# Fitting a minibinder to a Shewanella acetyltransferase

On this GCN5-related N-acetyltransferase from Shewanella, the surface our binder covers is a stretch of beta strands bordered by loops and helices. The 83-residue minibinder rests its own strands against it and runs its C-terminal tail along the target's backbone.

Target sequence: MTTKSSLPTSSLFETAFSSQRLNISPMPKFDHFQAQSVTQDPDKENAMIAEVMALLTPAATAYLPSEWLELNSITATKSWYQQRGNEGGFYGIRLKPDDRLVGLVFLSHVTDENSAMHIGYLLQESCWGQGYGSELIAAIITWASLQPNIHTLIAGVEADNHASIAVLKKNGFKSQSSNTASSTLFLQRQIDNSK

Starting binder: MKILASVKFEVDSDTEEVKVTNEDGLTVDVIYEDGEVIVTLRDKNGELADEGYEVYVGNRKEGDKTKVVVHVYEKSSVWKANQ

Predicted starting complex, target first:
Amino acid sequence: MTTKSSLPTSSLFETAFSSQRLNISPMPKFDHFQAQSVTQDPDKENAMIAEVMALLTPAATAYLPSEWLELNSITATKSWYQQRGNEGGFYGIRLKPDDRLVGLVFLSHVTDENSAMHIGYLLQESCWGQGYGSELIAAIITWASLQPNIHTLIAGVEADNHASIAVLKKNGFKSQSSNTASSTLFLQRQIDNSK
Amino acid sequence: MKILASVKFEVDSDTEEVKVTNEDGLTVDVIYEDGEVIVTLRDKNGELADEGYEVYVGNRKEGDKTKVVVHVYEKSSVWKANQ
Repeated sequence: MTTKSSLPTSSLFETAFSSQRLNISPMPKFDHFQAQSVTQDPDKENAMIAEVMALLTPAATAYLPSEWLELNSITATKSWYQQRGNEGGFYGIRLKPDDRLVGLVFLSHVTDENSAMHIGYLLQESCWGQGYGSELIAAIITWASLQPNIHTLIAGVEADNHASIAVLKKNGFKSQSSNTASSTLFLQRQIDNSK
Repeated sequence: MKILASVKFEVDSDTEEVKVTNEDGLTVDVIYEDGEVIVTLRDKNGELADEGYEVYVGNRKEGDKTKVVVHVYEKSSVWKANQ
């Protein structure tokens, strides 16, 4: 008996989208510690986990939770992967045309009143400085504008992560006036989804 | 991301204060004053709870009123932009 279970037949986080150079799609499910996935192939599962593990370098995770730096085995990374899939939207960023995994996007729809969605992401170091961050954010904005209940995008960023702040501000994100003890800046952008 | 508490209210004056306490005894005290939002967190013992949390503050005008939203997150669960 599950009183808190949600079994979406159609959910916000099932739709892939793309940009000029990027395909952004939900990461494959490996089920929540249970053998009920539609496809279970241990070799493919381990290959995917190894691919993700290769993304989680110190540089790529520098402004993310410090416990993510301790993912140094297939087992630890698999556990982490499953947790990310249970927290909301968990997307892979794949570079066209060979669909190599180059990053991850984390999405959470957090409130009905503002209909806000929190975003987080990382890109592997080899993709930095080539406009992929701005291209990704623009693609997320376009995707969000097609959703009926997303009116605000929110991105958390460490105050000294100037590159990411610049990318967000270039895409119309702005800070709010507040007085908190948080080291994280939360920037937000309104989404016009009039159709 | 793991929300530990949320505070939501509408303001049609220059000041307003709202407090919410969650099931674990965490109290979120939100003061809106002249366009500024001030958030104080206190644990179940009434002491300042200034570690382990991240606080999102949003406000939005709807007509003549301002809606204020505050979310308190477990710090280890907050996703951020990087590059």

All structures and binding effects here are model predictions, so experiments might tell a different story. Each mutant carries one or two swaps in the binder and is compared with the baseline, the best design so far.

## The tail and the strands beside it

The first mutant combines N59D and K80E. The binder's Asn59 only grazes target Gln176, while Lys80 forms a salt bridge with target Glu158 and hydrogen bonds with Thr184 and the Tyr121 backbone. For this pair, binding probably deteriorates. The model cannot place the mutant reliably, but turning an attraction to Glu158 into a repulsion is a likely cause.

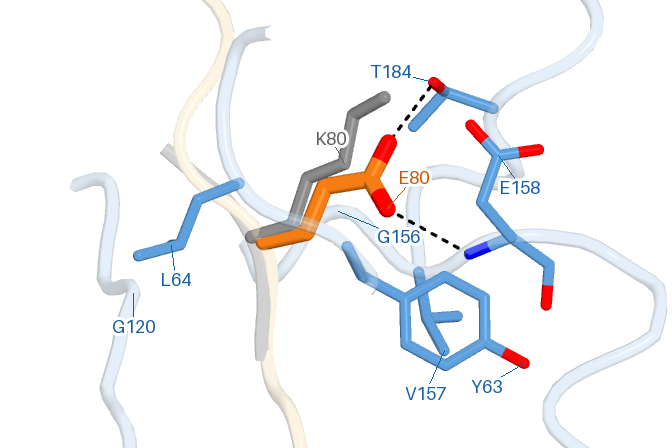
K80E, with the old side chain in gray, the new one in orange, and target residues including Glu158 and Thr184 in blue. Dashes in these pictures mark polar contacts in a single prediction; the text goes by what most predictions agree on, which may be fewer bonds.

M1L changes the binder's first residue, which rests against target His118. The swap is predicted to be neutral for binding. Leucine keeps that contact, suggesting that either hydrophobic side chain serves, and the baseline stays.

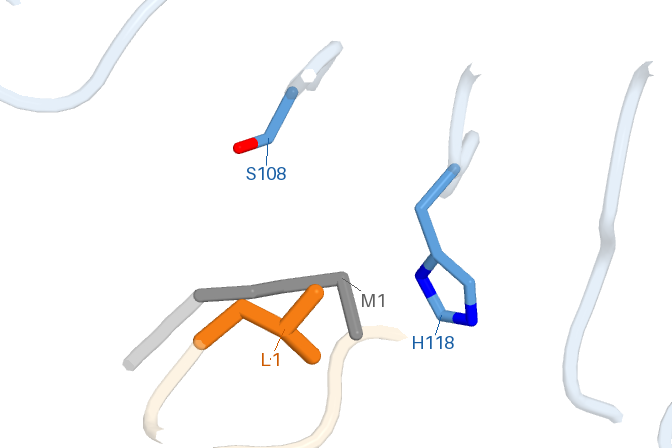
M1L beside target Ser108 and His118.

Next come V37T and A81E. Binder Val37 makes a backbone hydrogen bond with target Asn179; Ala81 makes one with target Gly156 and sits against Tyr121. By the model's reckoning, this mutant binds more weakly than the baseline. Its position is uncertain, though glutamate may be too large or too charged for the alanine's place.

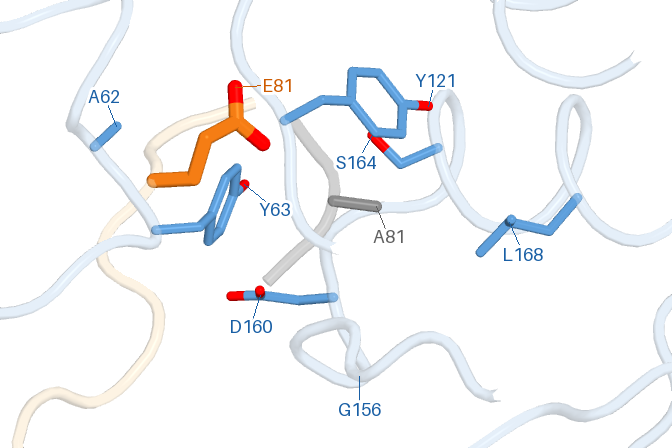
A81E laid onto the earlier design's pose, near target Tyr121, Gly156 and Leu168.

I38S and V55E replace binder Ile38, which brushes target Asn179, and Val55, which leans on target Thr180. Together they produce essentially unaltered predicted binding. Ser38 has no lasting contact, and Glu55 only skims target Asn179, Ser182 and Phe186, so the original side chains probably contribute little. Neither swap is kept.

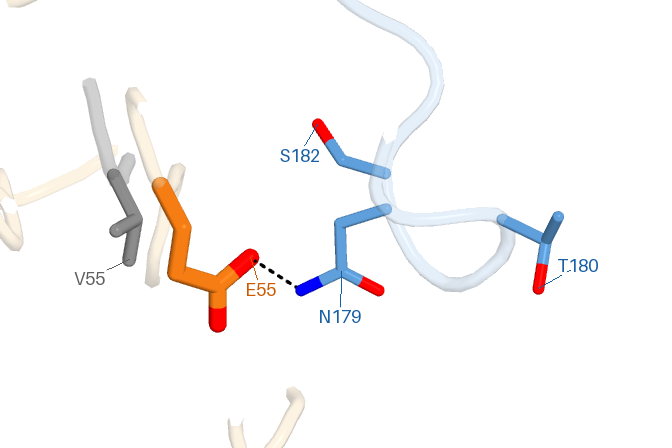
V55E near target Asn179, Thr180 and Ser182.

I3L alters a residue in light contact with target Val110, and A81H revisits the alanine against target Tyr121. For this mutant, binding probably deteriorates sharply. No dependable structure emerges, but histidine, like glutamate, could crowd a space suited to a methyl group. A contribution from I3L cannot be excluded.

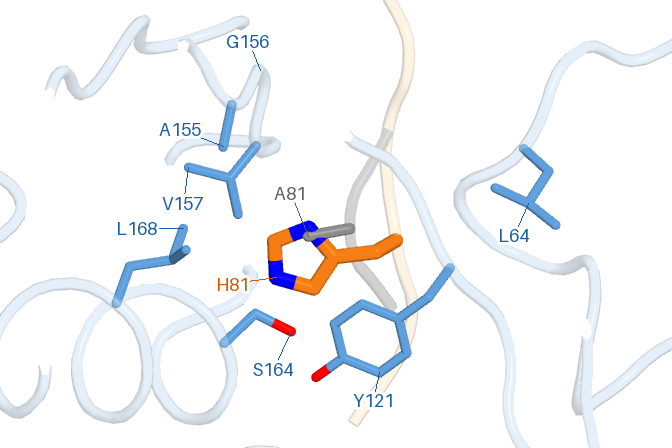
A81H among target Tyr121, Gly156, Ser164 and Leu168.

E36L and V57K change binder Glu36, at the fringe of target Asn179, and Val57, which contacts target Ser178. The combination is computed to be neutral and is not kept. Leu36 makes no stable contact, while Lys57 hydrogen bonds to Asn179 and binder Val37 loses its backbone bond there. Gain and loss may cancel.

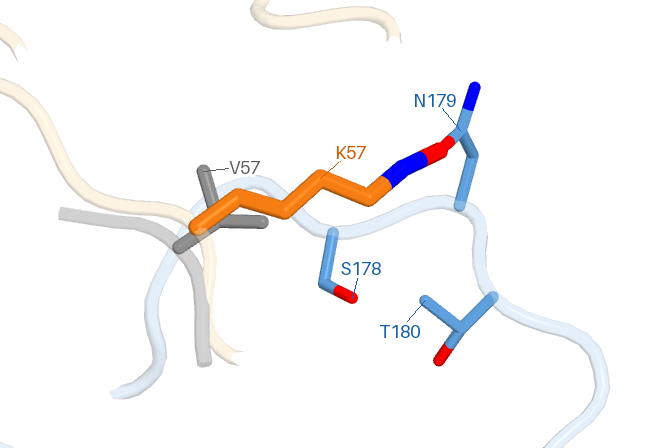
V57K alongside target Ser178, Asn179 and Thr180.

I3M and K75M replace residues that just reach target Val110 and Ser183, respectively. The model rates this mutant a weaker binder than the baseline. It finds no convincing placement, and such faint original contacts do not explain the loss.

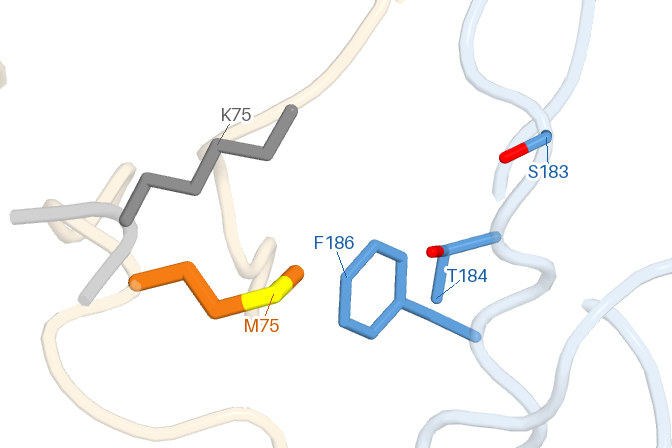
K75M near target Ser183, Thr184 and Phe186.

## Hydrophobic side chains in the tail

V78E puts an acid in place of a valine lying against target Phe186. What it produces is much weaker predicted binding. The new contacts are uncertain, but this swap acts alone, and the likely cost is forcing a charge against a nonpolar ring.

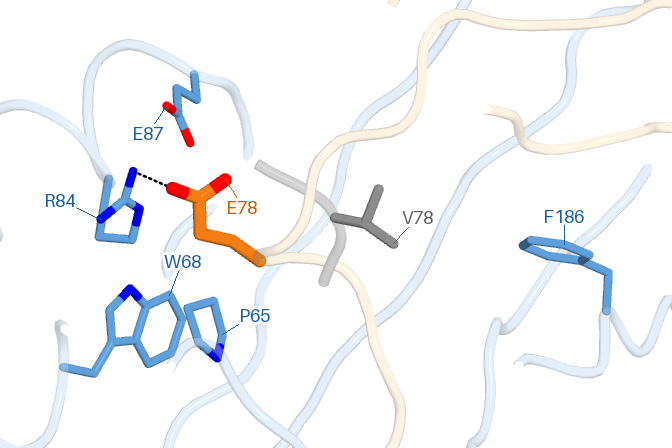
V78E with target Pro65, Trp68, Glu87 and Phe186.

W79F shrinks the neighboring tryptophan, which touches target Trp68, Glu87, Phe106, Leu107 and Ser108. For this mutant, binding probably improves. Phenylalanine keeps only the contacts with Phe106 through Ser108; elsewhere, binder Met1 reaches target Ser108 and binder Val39 gains a backbone bond with target Asn179. The smaller ring may let the binder settle more comfortably. W79F joins the baseline.

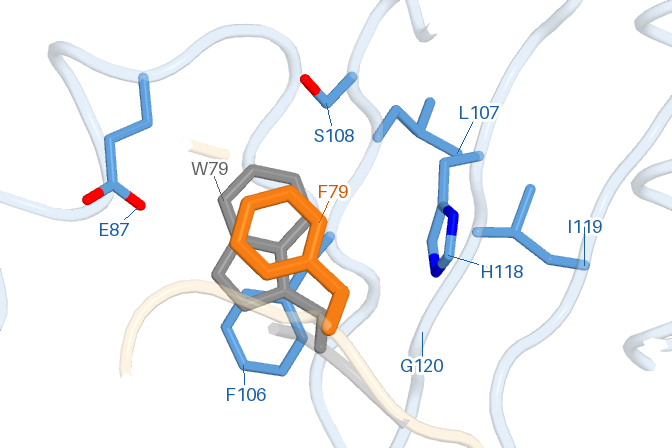
W79F against target Phe106, Leu107 and Ser108.

F79L and Q83L change that phenylalanine and the terminal glutamine, which touches target Trp128 and bonds through its backbone to Ser164. The pair is modelled as neutral. Leu79 retains the phenylalanine's contacts and adds target His118 and Ile119, while Leu83 lies against target Ala163, Ser164 and Val167. An aromatic ring may therefore be optional at 79, although the swaps could offset each other. The baseline keeps Phe79 and Gln83.

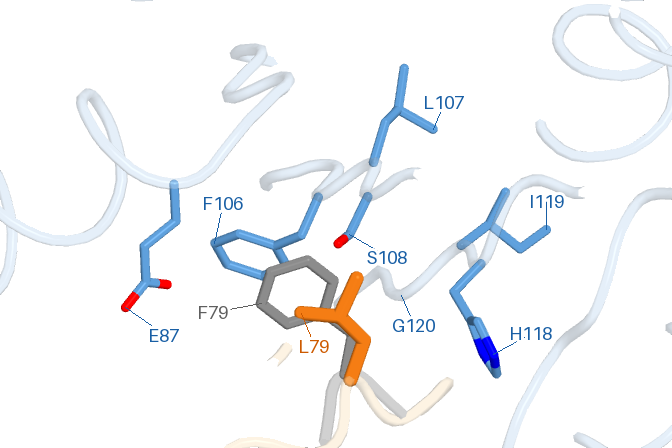
F79L with target Phe106, Ser108, His118 and Ile119.

## The binder's sheet and adjoining loop

Y56I is paired with A81E. Binder Tyr56 lies against target Ile154 and Phe186 and hydrogen bonds to Gln188, while Ala81 adjoins target Tyr121. By the model's reckoning, this mutant binds far more weakly than the baseline. It has no trustworthy pose, but losing the tyrosine's ring and hydroxyl may compound crowding at 81.

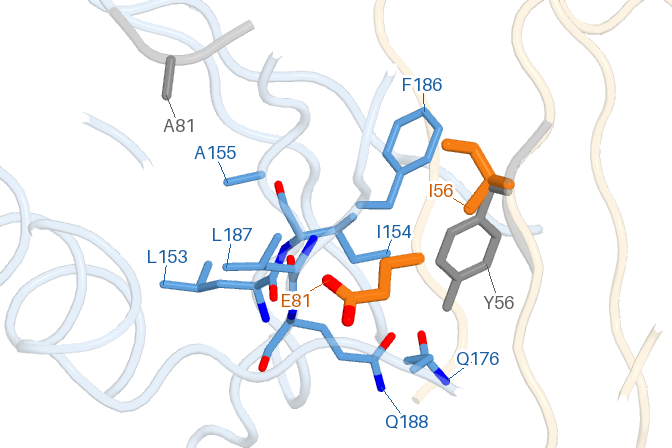
Y56I and A81E laid onto the earlier design's pose, with target Ile154, Phe186 and Gln188.

G58D and V69L enlarge binder Gly58, which grazes target Gln176, and Val69, which has no consistent contact. They produce much tighter predicted binding. Asp58 hydrogen bonds to target Asn114 and Gln188, and Leu69 meets target Asp112. Both side chains seem to bridge gaps, though this mutant cannot divide the credit. Both enter the baseline.

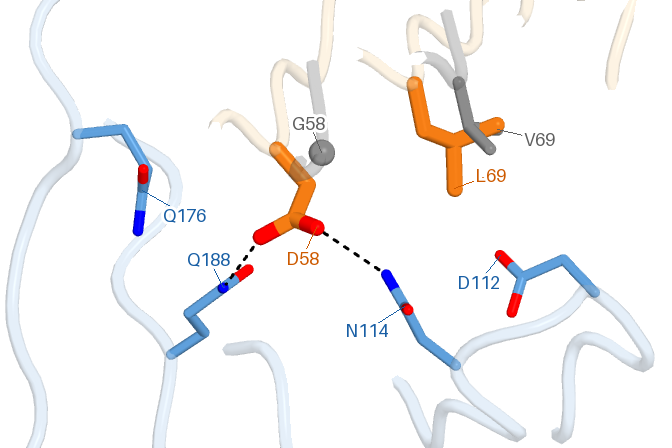
G58D and V69L with target Asp112, Asn114, Gln176 and Gln188.

E54W comes with S76K. Binder Glu54 hydrogen bonds to target Ser182 and Thr184 and touches Phe186, but sits near the like-charged Glu158. Binder Ser76 brushes target Pro65 and Glu67. For this mutant, binding probably deteriorates greatly. The model settles on no clear arrangement; tryptophan's bulk, the added positive charge, or both could be responsible.

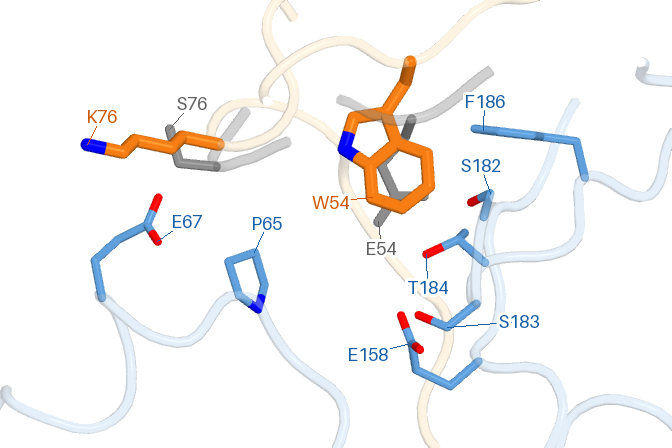
E54W and S76K with target Pro65, Glu67, Glu158 and Thr184.

Y73E and K80R replace a tyrosine that touches and hydrogen bonds to target His118, and the lysine paired with target Glu158. The combination is predicted to be strongly detrimental, and its contacts cannot be assigned. Since arginine preserves the charge, plausible causes are its larger head group or the exchange of an aromatic ring for an acid at 73.

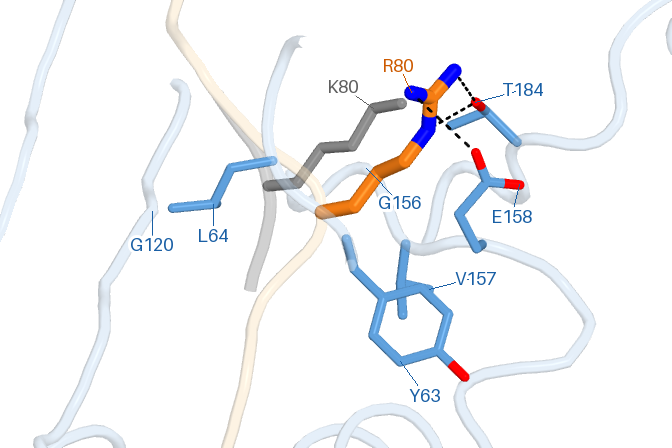
K80R near target Gly156, Glu158 and Thr184.

E54A and S76D return to the binder's glutamate near target Glu158 and its serine beside target Pro65. The model judges this mutant a stronger binder than the baseline. Ala54 nestles against target Thr184 and Phe186, and Asp76 rests on Pro65. Removing repulsion without adding bulk may outweigh the lost hydrogen bonds, though neither swap is tested alone. Both are carried forward.

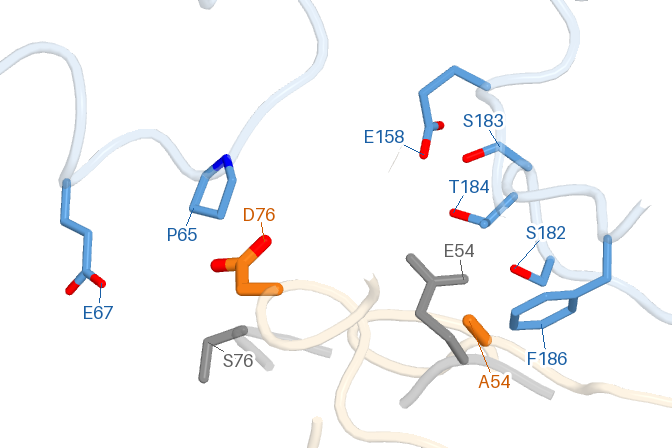
E54A and S76D with target Pro65, Glu158, Thr184 and Phe186.

L69V restores valine in place of the leucine, which now lies against target Glu113. What it produces is weaker predicted binding. Val69 again makes no sustained contact, and binder Tyr56 loses its hydrogen bond to target Gln188. Leucine's extra reach apparently helps in itself, so Leu69 stays.

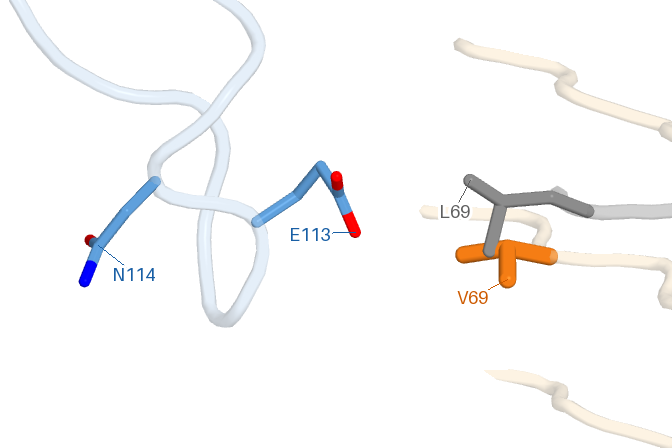
L69V near target Glu113 and Asn114.

## What this target wants

The best design carries E54A, G58D, V69L, S76D and W79F. It is predicted to bind far better than the starting design, with a confidently modelled interface.

Final binder: MKILASVKFEVDSDTEEVKVTNEDGLTVDVIYEDGEVIVTLRDKNGELADEGYAVYVDNRKEGDKTKVLVHVYEKDSVFKANQ

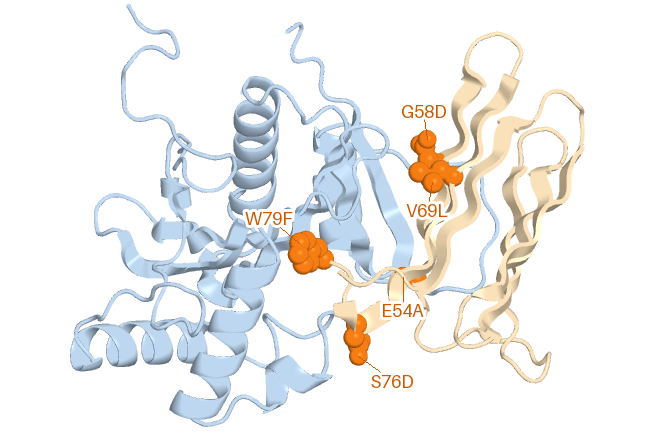
The final complex, with the target in pale blue, the binder in pale orange, and side chains that differ from the start as orange spheres.

The predictions favor a tail that hydrogen bonds to the target backbone at Tyr121 and Gly156. Along it, they favor nonpolar Val78 against target Phe186 and a hydrophobic side chain smaller than tryptophan at 79, both supported by single swaps. Paired swaps suggest keeping Lys80 opposite target Glu158 and a small alanine at 81.

On the binder's sheet, the model prefers leucine to valine at 69. With less certainty, it favors Asp58 for hydrogen bonding to target Asn114 and Gln188, tyrosines at binder positions 56 and 73, and a small, uncharged residue at 54 together with Asp76 in the loop. Binder positions 1, 36, 38, 55 and 57 appear more forgiving.

The clearest thing to avoid, by these predictions, is an acid at 78. Bulk at 54 or 81 and replacement of Lys80 also look risky, although those swaps always appear alongside another.